User: The target is a chitinase from Mesangiospermae, possibly a single domain of it.

Target sequence: MRLRRAVLCHIEEIGGASQAPSHYCDASRTDYPCNPSKKYYGRGPLQLTWNYNYGAAGKANNFDGLNAPETVAQDAVVSFKSALWFWMENVHSVIGQGFGATTRKINGALECDGKQPDKVQARINYYNDYCKQLGVAPGDNLSC

Starting binder sequence: MSFEDFSIDDLDEEDVKKLQELNEKSLEKAEKGESAEEYIDKFQILMSAPIHKELIKMKKKAQ

The predicted pose of the binder on its target:
């Protein structure tokens, strides 16, 4: 579907692979209250999603994630800092399990376990090449 | 050093520049309604290699 996999689209009502709520608002997280006129769908290079992630990213990187979530897609500095913040909070913890675990944290539901093996392999090829350029070993468990 | 002390300033300046360029390209594609997937993927892969290198150094130092 034209916008189903597209970055920043509202895909849950269009059908396809998404089953997320339409606003990505978890009202039980009263520490990060939703703005009822805003939607917290995936934005930026790590697809920041949910009110509590926008709120926490905003607190960490000094922008109003709850009332201006669109900033993550509109301000390249905010987008970049939010992606680094998300990586350190959510992906970095599994880096010791191998590159495949990072792929699974980022997009495993769509790519891992034989769903898109060519894309998983392409990630491995690029990763091996970057590790070689940096003079570091790529480690084990590269696939998922 | 702990994960909480790790910051963007600890990354190689050349790699930070590459990541910033990939980020900007991904946002440009998304704004136009085009696929940003190539740049998102490259961003995520590049993040893995430099950080892995720094963590290896930190683990050696902690022993």
């Amino acid at each position: 579907m034209r916008l189903r996999r597209a970055v920043l689209c509202h895909i849950e009502e269009i059908g396809g692979a998404s089953q997320a709520p339409s606003h990505y608002c978890d009202a039980s997280r009263t520490d990060y209250p939703c703005n009822p006129s805003k939607k917290y769908y995936g934005r930026g290079p790590l697809q920041l999603t949910w009110n509590y992630n926008y709120g926490a990213a905003g607190k960490a990187n000094n922008f109003d994630g709850l009332n201006a979530p669109e900033t993550v897609a509109q301000d390249a500095v905010v987008s970049f800092k939010s992606a680094l913040w998300f990586w350190m909070e959510n992906v970095h913890s599994v880096i010791g399990q191998g590159f495949g675990a990072t792929t699974r944290k980022i997009n495993g539901a769509l790519e891992c376990d034989g769903k898109q093996p060519d894309k998983v392999q392409a990630r491995i090829n690029y990763y091996n090449d970057y590790c070689k350029q940096l003079g570091v070993a790529p480690g084990d468990n590269l696939s998922c | 050093m702990s994960f909480e002390d790790f910051s963007i300033d600890d990354l190689d300046e050349e790699d930070v520049k590459k990541l910033q360029e990939l980020n900007e390209k991904s946002l440009e594609k998304a704004e136009k309604g085009e696929s940003a997937e190539e740049y998102i993927d490259k961003f995520q892969i590049l993040m893995s290699a430099p950080i892995h290198k720094e963590l290896i150094k930190m683990k050696k130092k902690a022993q």

All structures and binding effects here come from computer modelling, and none is measured.

What does I8A+V16D do? The binder's I8, in a loop, rests on the target's F80 and L84, and V16, in helix 1, also touches F80.

Expert: The variant ranks worse than the starting design, which remains the working design. The model cannot place it with confidence, so its contacts are unknown. Alanine would cover less of this hydrophobic patch, and aspartate would put a charge beside an aromatic ring. Either could explain the decline.

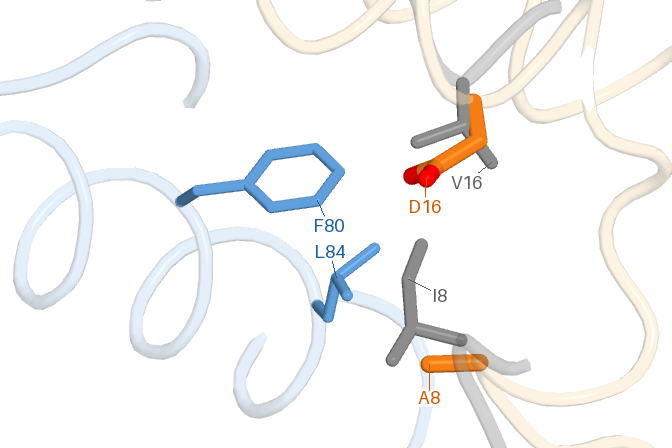
I8A+V16D near the target's F80 and L84, with old side chains gray, new ones orange and target residues blue. Throughout, dashed lines are the polar contacts of just the one model drawn; the text counts only contacts that most of the models share.

User: What about N23H+Q44L? N23 lies against the target's P45, S79 and F80, hydrogen bonding to S79 and the A76 backbone. Q44, in helix 2, touches the target's L46 and I106 and hydrogen bonds to R123 and the P45 backbone.

Expert: Predicted binding is far weaker, and the pair is dropped. No reliable pose emerges. Leucine cannot make glutamine's side-chain hydrogen bonds, and histidine may fit poorly where the smaller asparagine sat, but their effects cannot be separated.

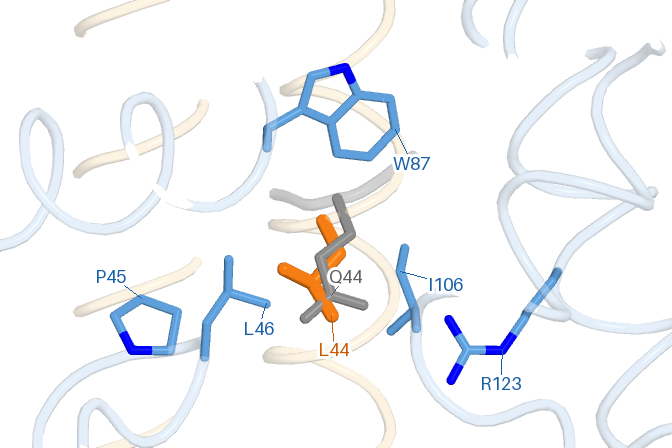
Q44L among the target's P45, L46, W87, I106 and R123.

User: The binder's D41, in helix 2, forms salt bridges with the target's K119 and R123 and lies near the negative E111. How does D41L fare?

Expert: It scores above the starting design and becomes the working design. L41 lies against R123 and Y126. The pose shifts, bringing the binder's K42 onto Y126, while I45 leaves R123 and S48 leaves W87 and F99. Exposed salt bridges often contribute little, so covering the tyrosine ring and arginine's hydrocarbon stem is probably worth more. Removing a negative charge near E111 may also help.

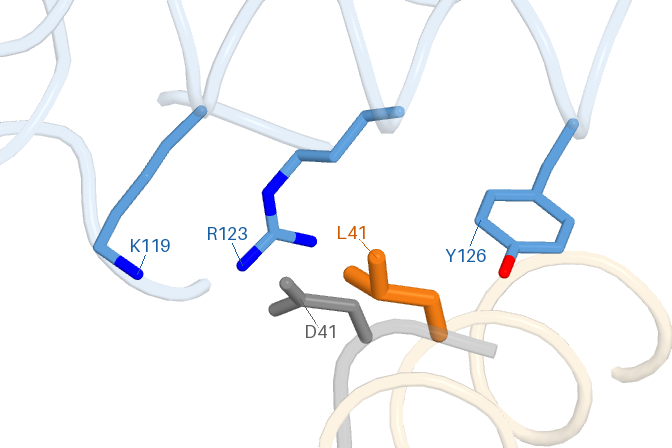
D41L beside the target's K119, R123 and Y126.

User: And L27S+S48I? L27, in helix 1, sits on the target's A73, A76 and S79, while S48, in helix 2, only grazes W87.

Expert: This ranks far worse than the working design and is set aside. Its placement is too uncertain to read contacts from. Serine may leave the small target residues uncovered, or the branched isoleucine may crowd the space by W87.

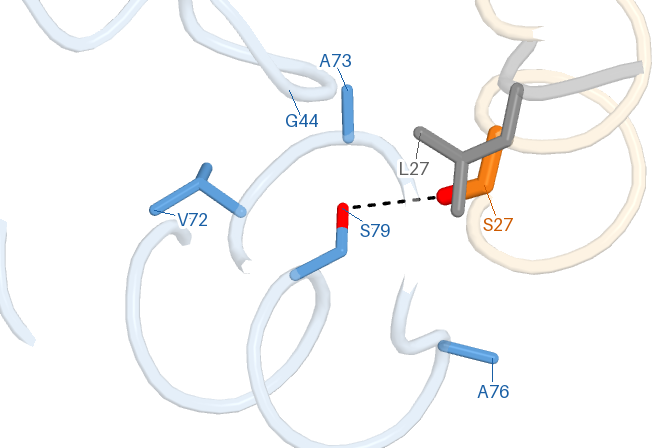
L27S near the target's G44, V72, A73, A76 and S79.

User: What happens with L27Y+Q44L? L27 still covers the target's A73, A76 and S79, and Q44 keeps its hydrogen bonds to R123 and the P45 backbone.

Expert: The pair is predicted to be very damaging, so it is not kept. Again there is no trustworthy pose. Q44L has now appeared in two large declines, which makes it a suspect, though tyrosine could also be too bulky at position 27.

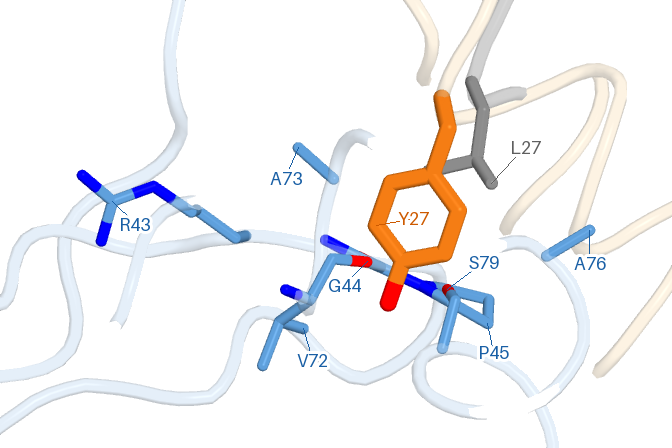
L27Y, with the variant laid onto the earlier design's pose, near the target's P45, A73, A76 and S79.

User: How about F6D+K59R? The binder's loop residue F6 just brushes the target's M88, and K59, in helix 2, has no lasting contact.

Expert: The variant ranks about level with the working design, which stays in place. Neither D6 nor R59 holds a contact with the target. Both positions seem peripheral, which would explain why even exchanging a ring for a charge matters little.

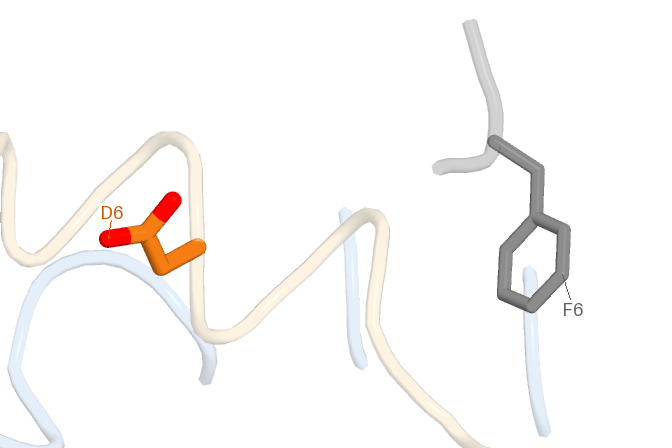
F6D, with the old binder laid onto the new pose and no target residue close enough to draw.

User: What does L41F+F43I do? L41 touches the target's R123 and Y126, and F43 rests on the target's P45, L46, F80 and A83.

Expert: It scores far below the working design and is discarded. F41 keeps leucine's partners and adds A122, but I43 reaches only P45. In the shifted pose, the binder's Q44 gains F99 and hydrogen bonds to T102 and T103, while N23 loses its packing on P45 and S79, and I40 leaves Q47. The likeliest cause is that isoleucine cannot fill the ring's pocket, although F41 may contribute.

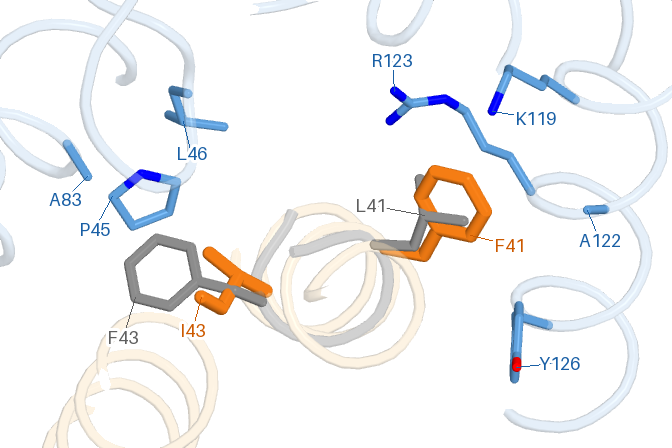
L41F+F43I among the target's P45, L46, A83, A122, R123 and Y126.

User: And M1Q+L41D? M1, at the binder's start, has no stable contact, while L41 lies on the target's R123 and Y126.

Expert: Predicted binding is weaker, so the working design keeps M1 and L41. Q1 skims the target's G96, and the pose moves. D41 forms a salt bridge with R123 but gives up the packing on Y126. This mirrors the result of D41L, supporting the idea that leucine suits this spot better than a negative charge.

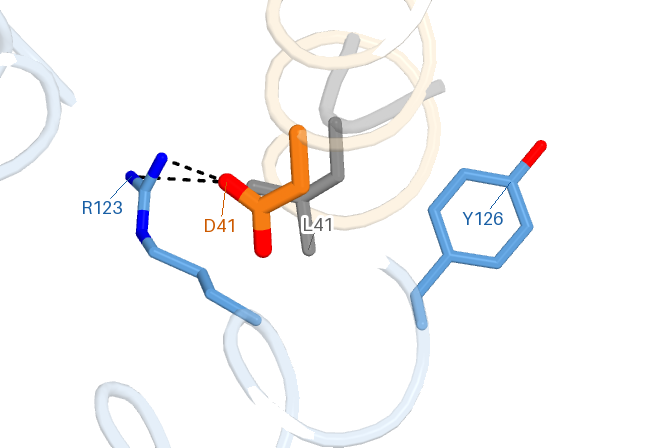
L41D next to the target's R123 and Y126.

User: The binder's L46, in helix 2, leans on the target's Y130. What comes of L46Y?

Expert: The replacement is predicted to be damaging and is not carried forward. Y46 still touches Y130, but the pose shifts. The binder's I45 gains R123 and S48 gains F99 and Y127, while H52 loses a hydrogen bond to Y127. That lost bond may matter, but the contacts give no clear explanation.

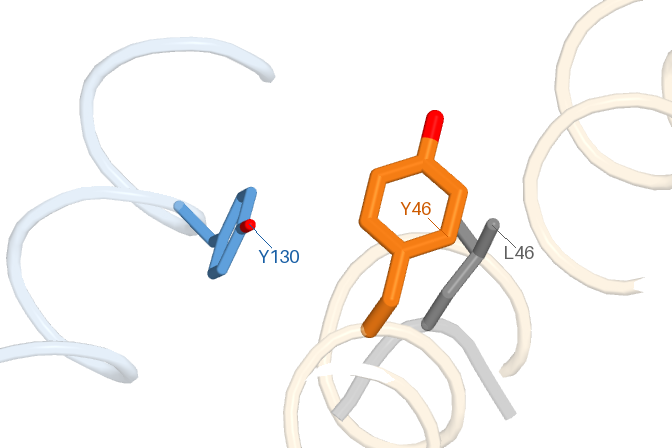
L46Y against the target's Y130.

User: What about I40N+I45A, both in helix 2? I40 touches the target's P45 and Q47, and I45 sits among F99, Y126, Y127 and Y130.

Expert: This ranks better, and both replacements join the working design. N40 retains only P45, whereas A45 keeps all of isoleucine's aromatic partners. The binder's E37 and L41 gain packing on K119 and F3 reaches I95, though H52 loses its contact with Y127. A methyl group may let the helix settle more comfortably against the rings, and alanine favors helices, but N40 could share the credit.

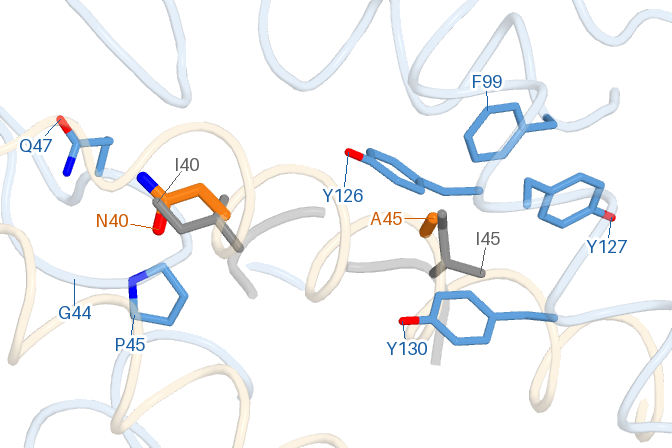
I40N+I45A beside the target's P45, Q47, F99, Y126, Y127 and Y130.

User: How does F6Q+Q44M compare? F6 now touches the target's H92. Q44 contacts the target's L46 and I106 and hydrogen bonds to R123 and the P45 backbone.

Expert: The pair is predicted to be tolerated, with no clear gain, so the working design is unchanged. Q6 only brushes M88. M44 lacks the hydrogen bonds but nestles against F99, T102, T103, I106 and R123. The binder's K53 and L55 pick up contacts, while F3 and L41 lose some. Methionine's flexible, unbranched chain may repay the lost bonds through packing, in a way leucine's shape might not allow.

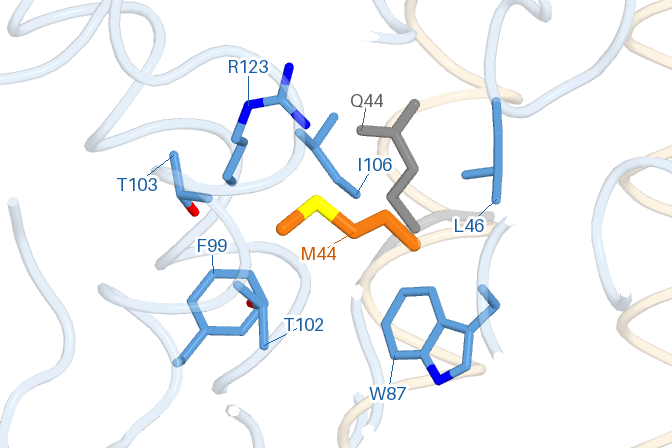
Q44M among the target's F99, T102, T103, I106 and R123.

User: And S48A+I51M, in helix 2? S48 now lies against the target's W87, F99 and Y127, and I51 touches W87, H92 and I95.

Expert: Predicted binding is stronger, making this the new working design. A48 has the same aromatic neighbors, and M51 keeps W87 and I95 while trading H92 for M88. The binder's K53 gains a hydrogen bond to the L134 backbone, and L55 reaches I95. Alanine plausibly avoids burying a hydroxyl among rings, and methionine may mold better to the hydrophobic surface. Neither replacement is tested alone.

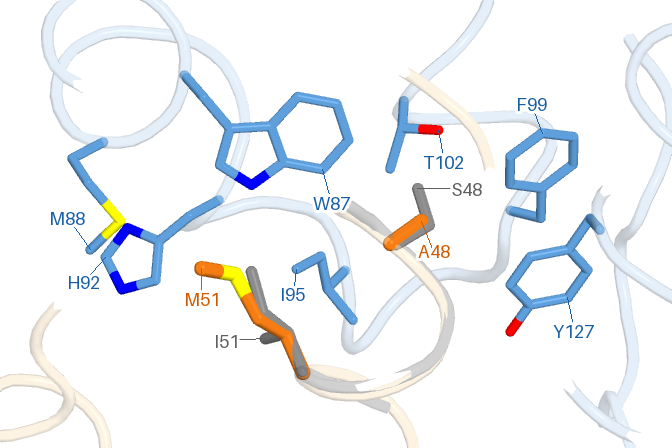
S48A+I51M near the target's W87, M88, H92, I95, F99 and Y127.

User: What does L46Y+K61A do here? The binder's L46 rests on the target's Y130, and K61, near the end of helix 2, makes no persistent contact.

Expert: It scores about the same as the working design and is not adopted. Y46 stays on Y130, A61 remains free of the target, and the binder's A45 gains contact with F99. The earlier cost of L46Y may depend on the surrounding sequence, but neither variant shows a benefit from the ring.

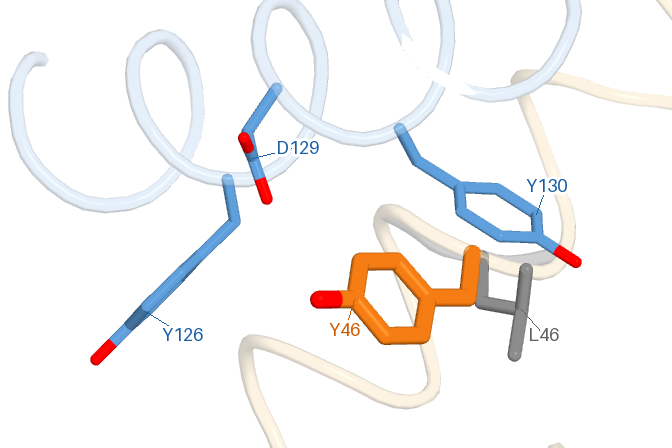
L46Y near the target's Y126, D129 and Y130.

User: How about Q20R+N23S, in helix 1? Q20 touches the target's F80, and N23 lies on P45, S79 and F80, with hydrogen bonds to S79 and the A76 backbone.

Expert: Predicted binding is essentially unchanged, and the working design stands. R20 still lies on F80, while S23 makes only glancing contacts and loses the hydrogen bonds. Those bonds therefore look dispensable here, unless arginine makes up for them.

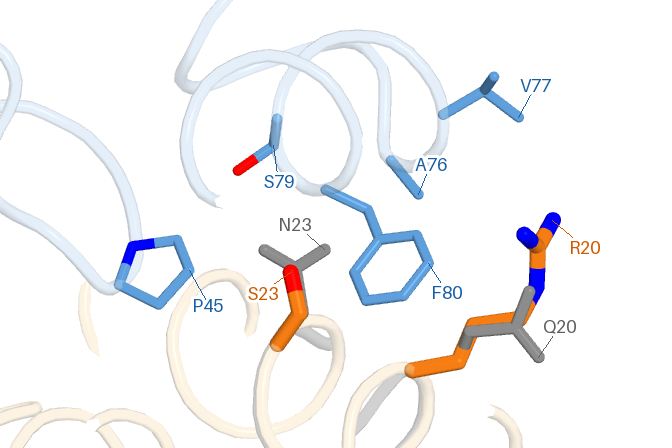
Q20R+N23S beside the target's P45, A76, S79 and F80.

User: What about F3T+E37D? The binder's loop residue F3 touches the target's H92, and E37, in helix 2, both rests on K119 and forms a salt bridge with it.

Expert: The variant ranks neither better nor worse, so F3 and E37 stay. T3 has no lasting contact, and the shorter D37 keeps the salt bridge without the packing. The lost contacts are at the edge of the interface and probably contribute little.

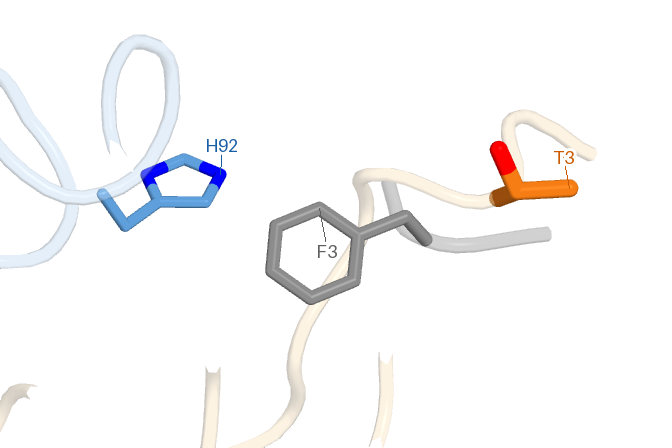
F3T near the target's H92.

User: And S35G+F43S? S35, in the loop between the binder's helices, has no regular contact, while F43 covers the target's P45, L46, F80 and A83.

Expert: This scores far below the working design and is dropped. G35 stays out of contact, and S43 touches only P45, hydrogen bonding to its backbone. The binder's N23 loses P45 and S79, while F6 gains M88, K18 gains Q133 and L19 gains L134, suggesting that helix 1 is displaced. Glycine may loosen the loop, but both variants lacking F43 fall steeply, which points to the missing ring.

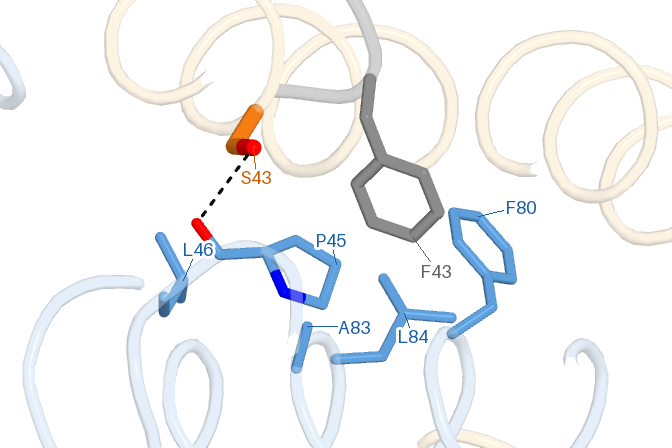
F43S by the target's P45, L46, F80, A83 and L84.

User: Which design comes out best overall?

Expert: The working design carrying I40N+D41L+I45A+S48A+I51M. It ranks far better than the start, and its interface is predicted with confidence.

Final binder sequence: MSFEDFSIDDLDEEDVKKLQELNEKSLEKAEKGESAEEYNLKFQALMAAPMHKELIKMKKKAQ

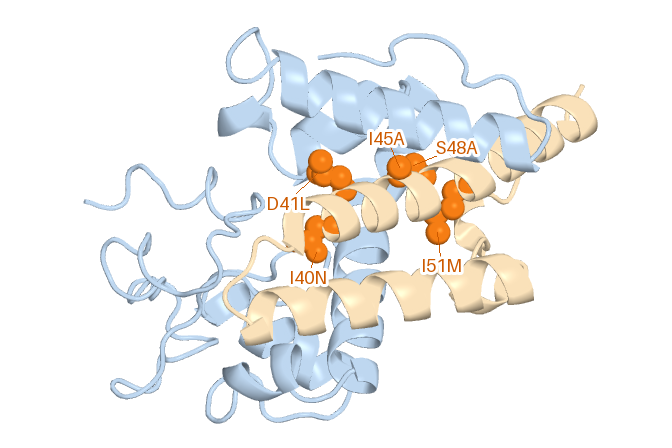
The final complex, with the target pale blue, the binder pale orange and side chains that differ from the start as orange spheres.

User: What does this target want from a binder?

Expert: The predictions favor a largely hydrophobic face on helix 2, with side chains sized to each site. The best-supported choice is leucine at binder position 41, against the target's R123 and Y126. They also favor phenylalanine at 43, in the pocket by P45 and F80, alanines at 45 and 48 against the aromatic cluster, and methionine at 51 by W87, though that evidence comes from paired replacements. Position 44 accepts glutamine or methionine, and 40 accepts asparagine.

Elsewhere, the predictions favor keeping the binder's I8 and V16 over the target's F80 and L84 patch, and L27 over A73 and A76. Binder positions 3, 6, 59 and 61 appear permissive.

They argue against aspartate at 41 and smaller side chains at 43, and tyrosine at 46 offers nothing. Aspartate at 16, histidine at 23, serine or tyrosine at 27, leucine at 44 and isoleucine at 48 all merit caution, since each appears only in pairs with weaker predicted binding.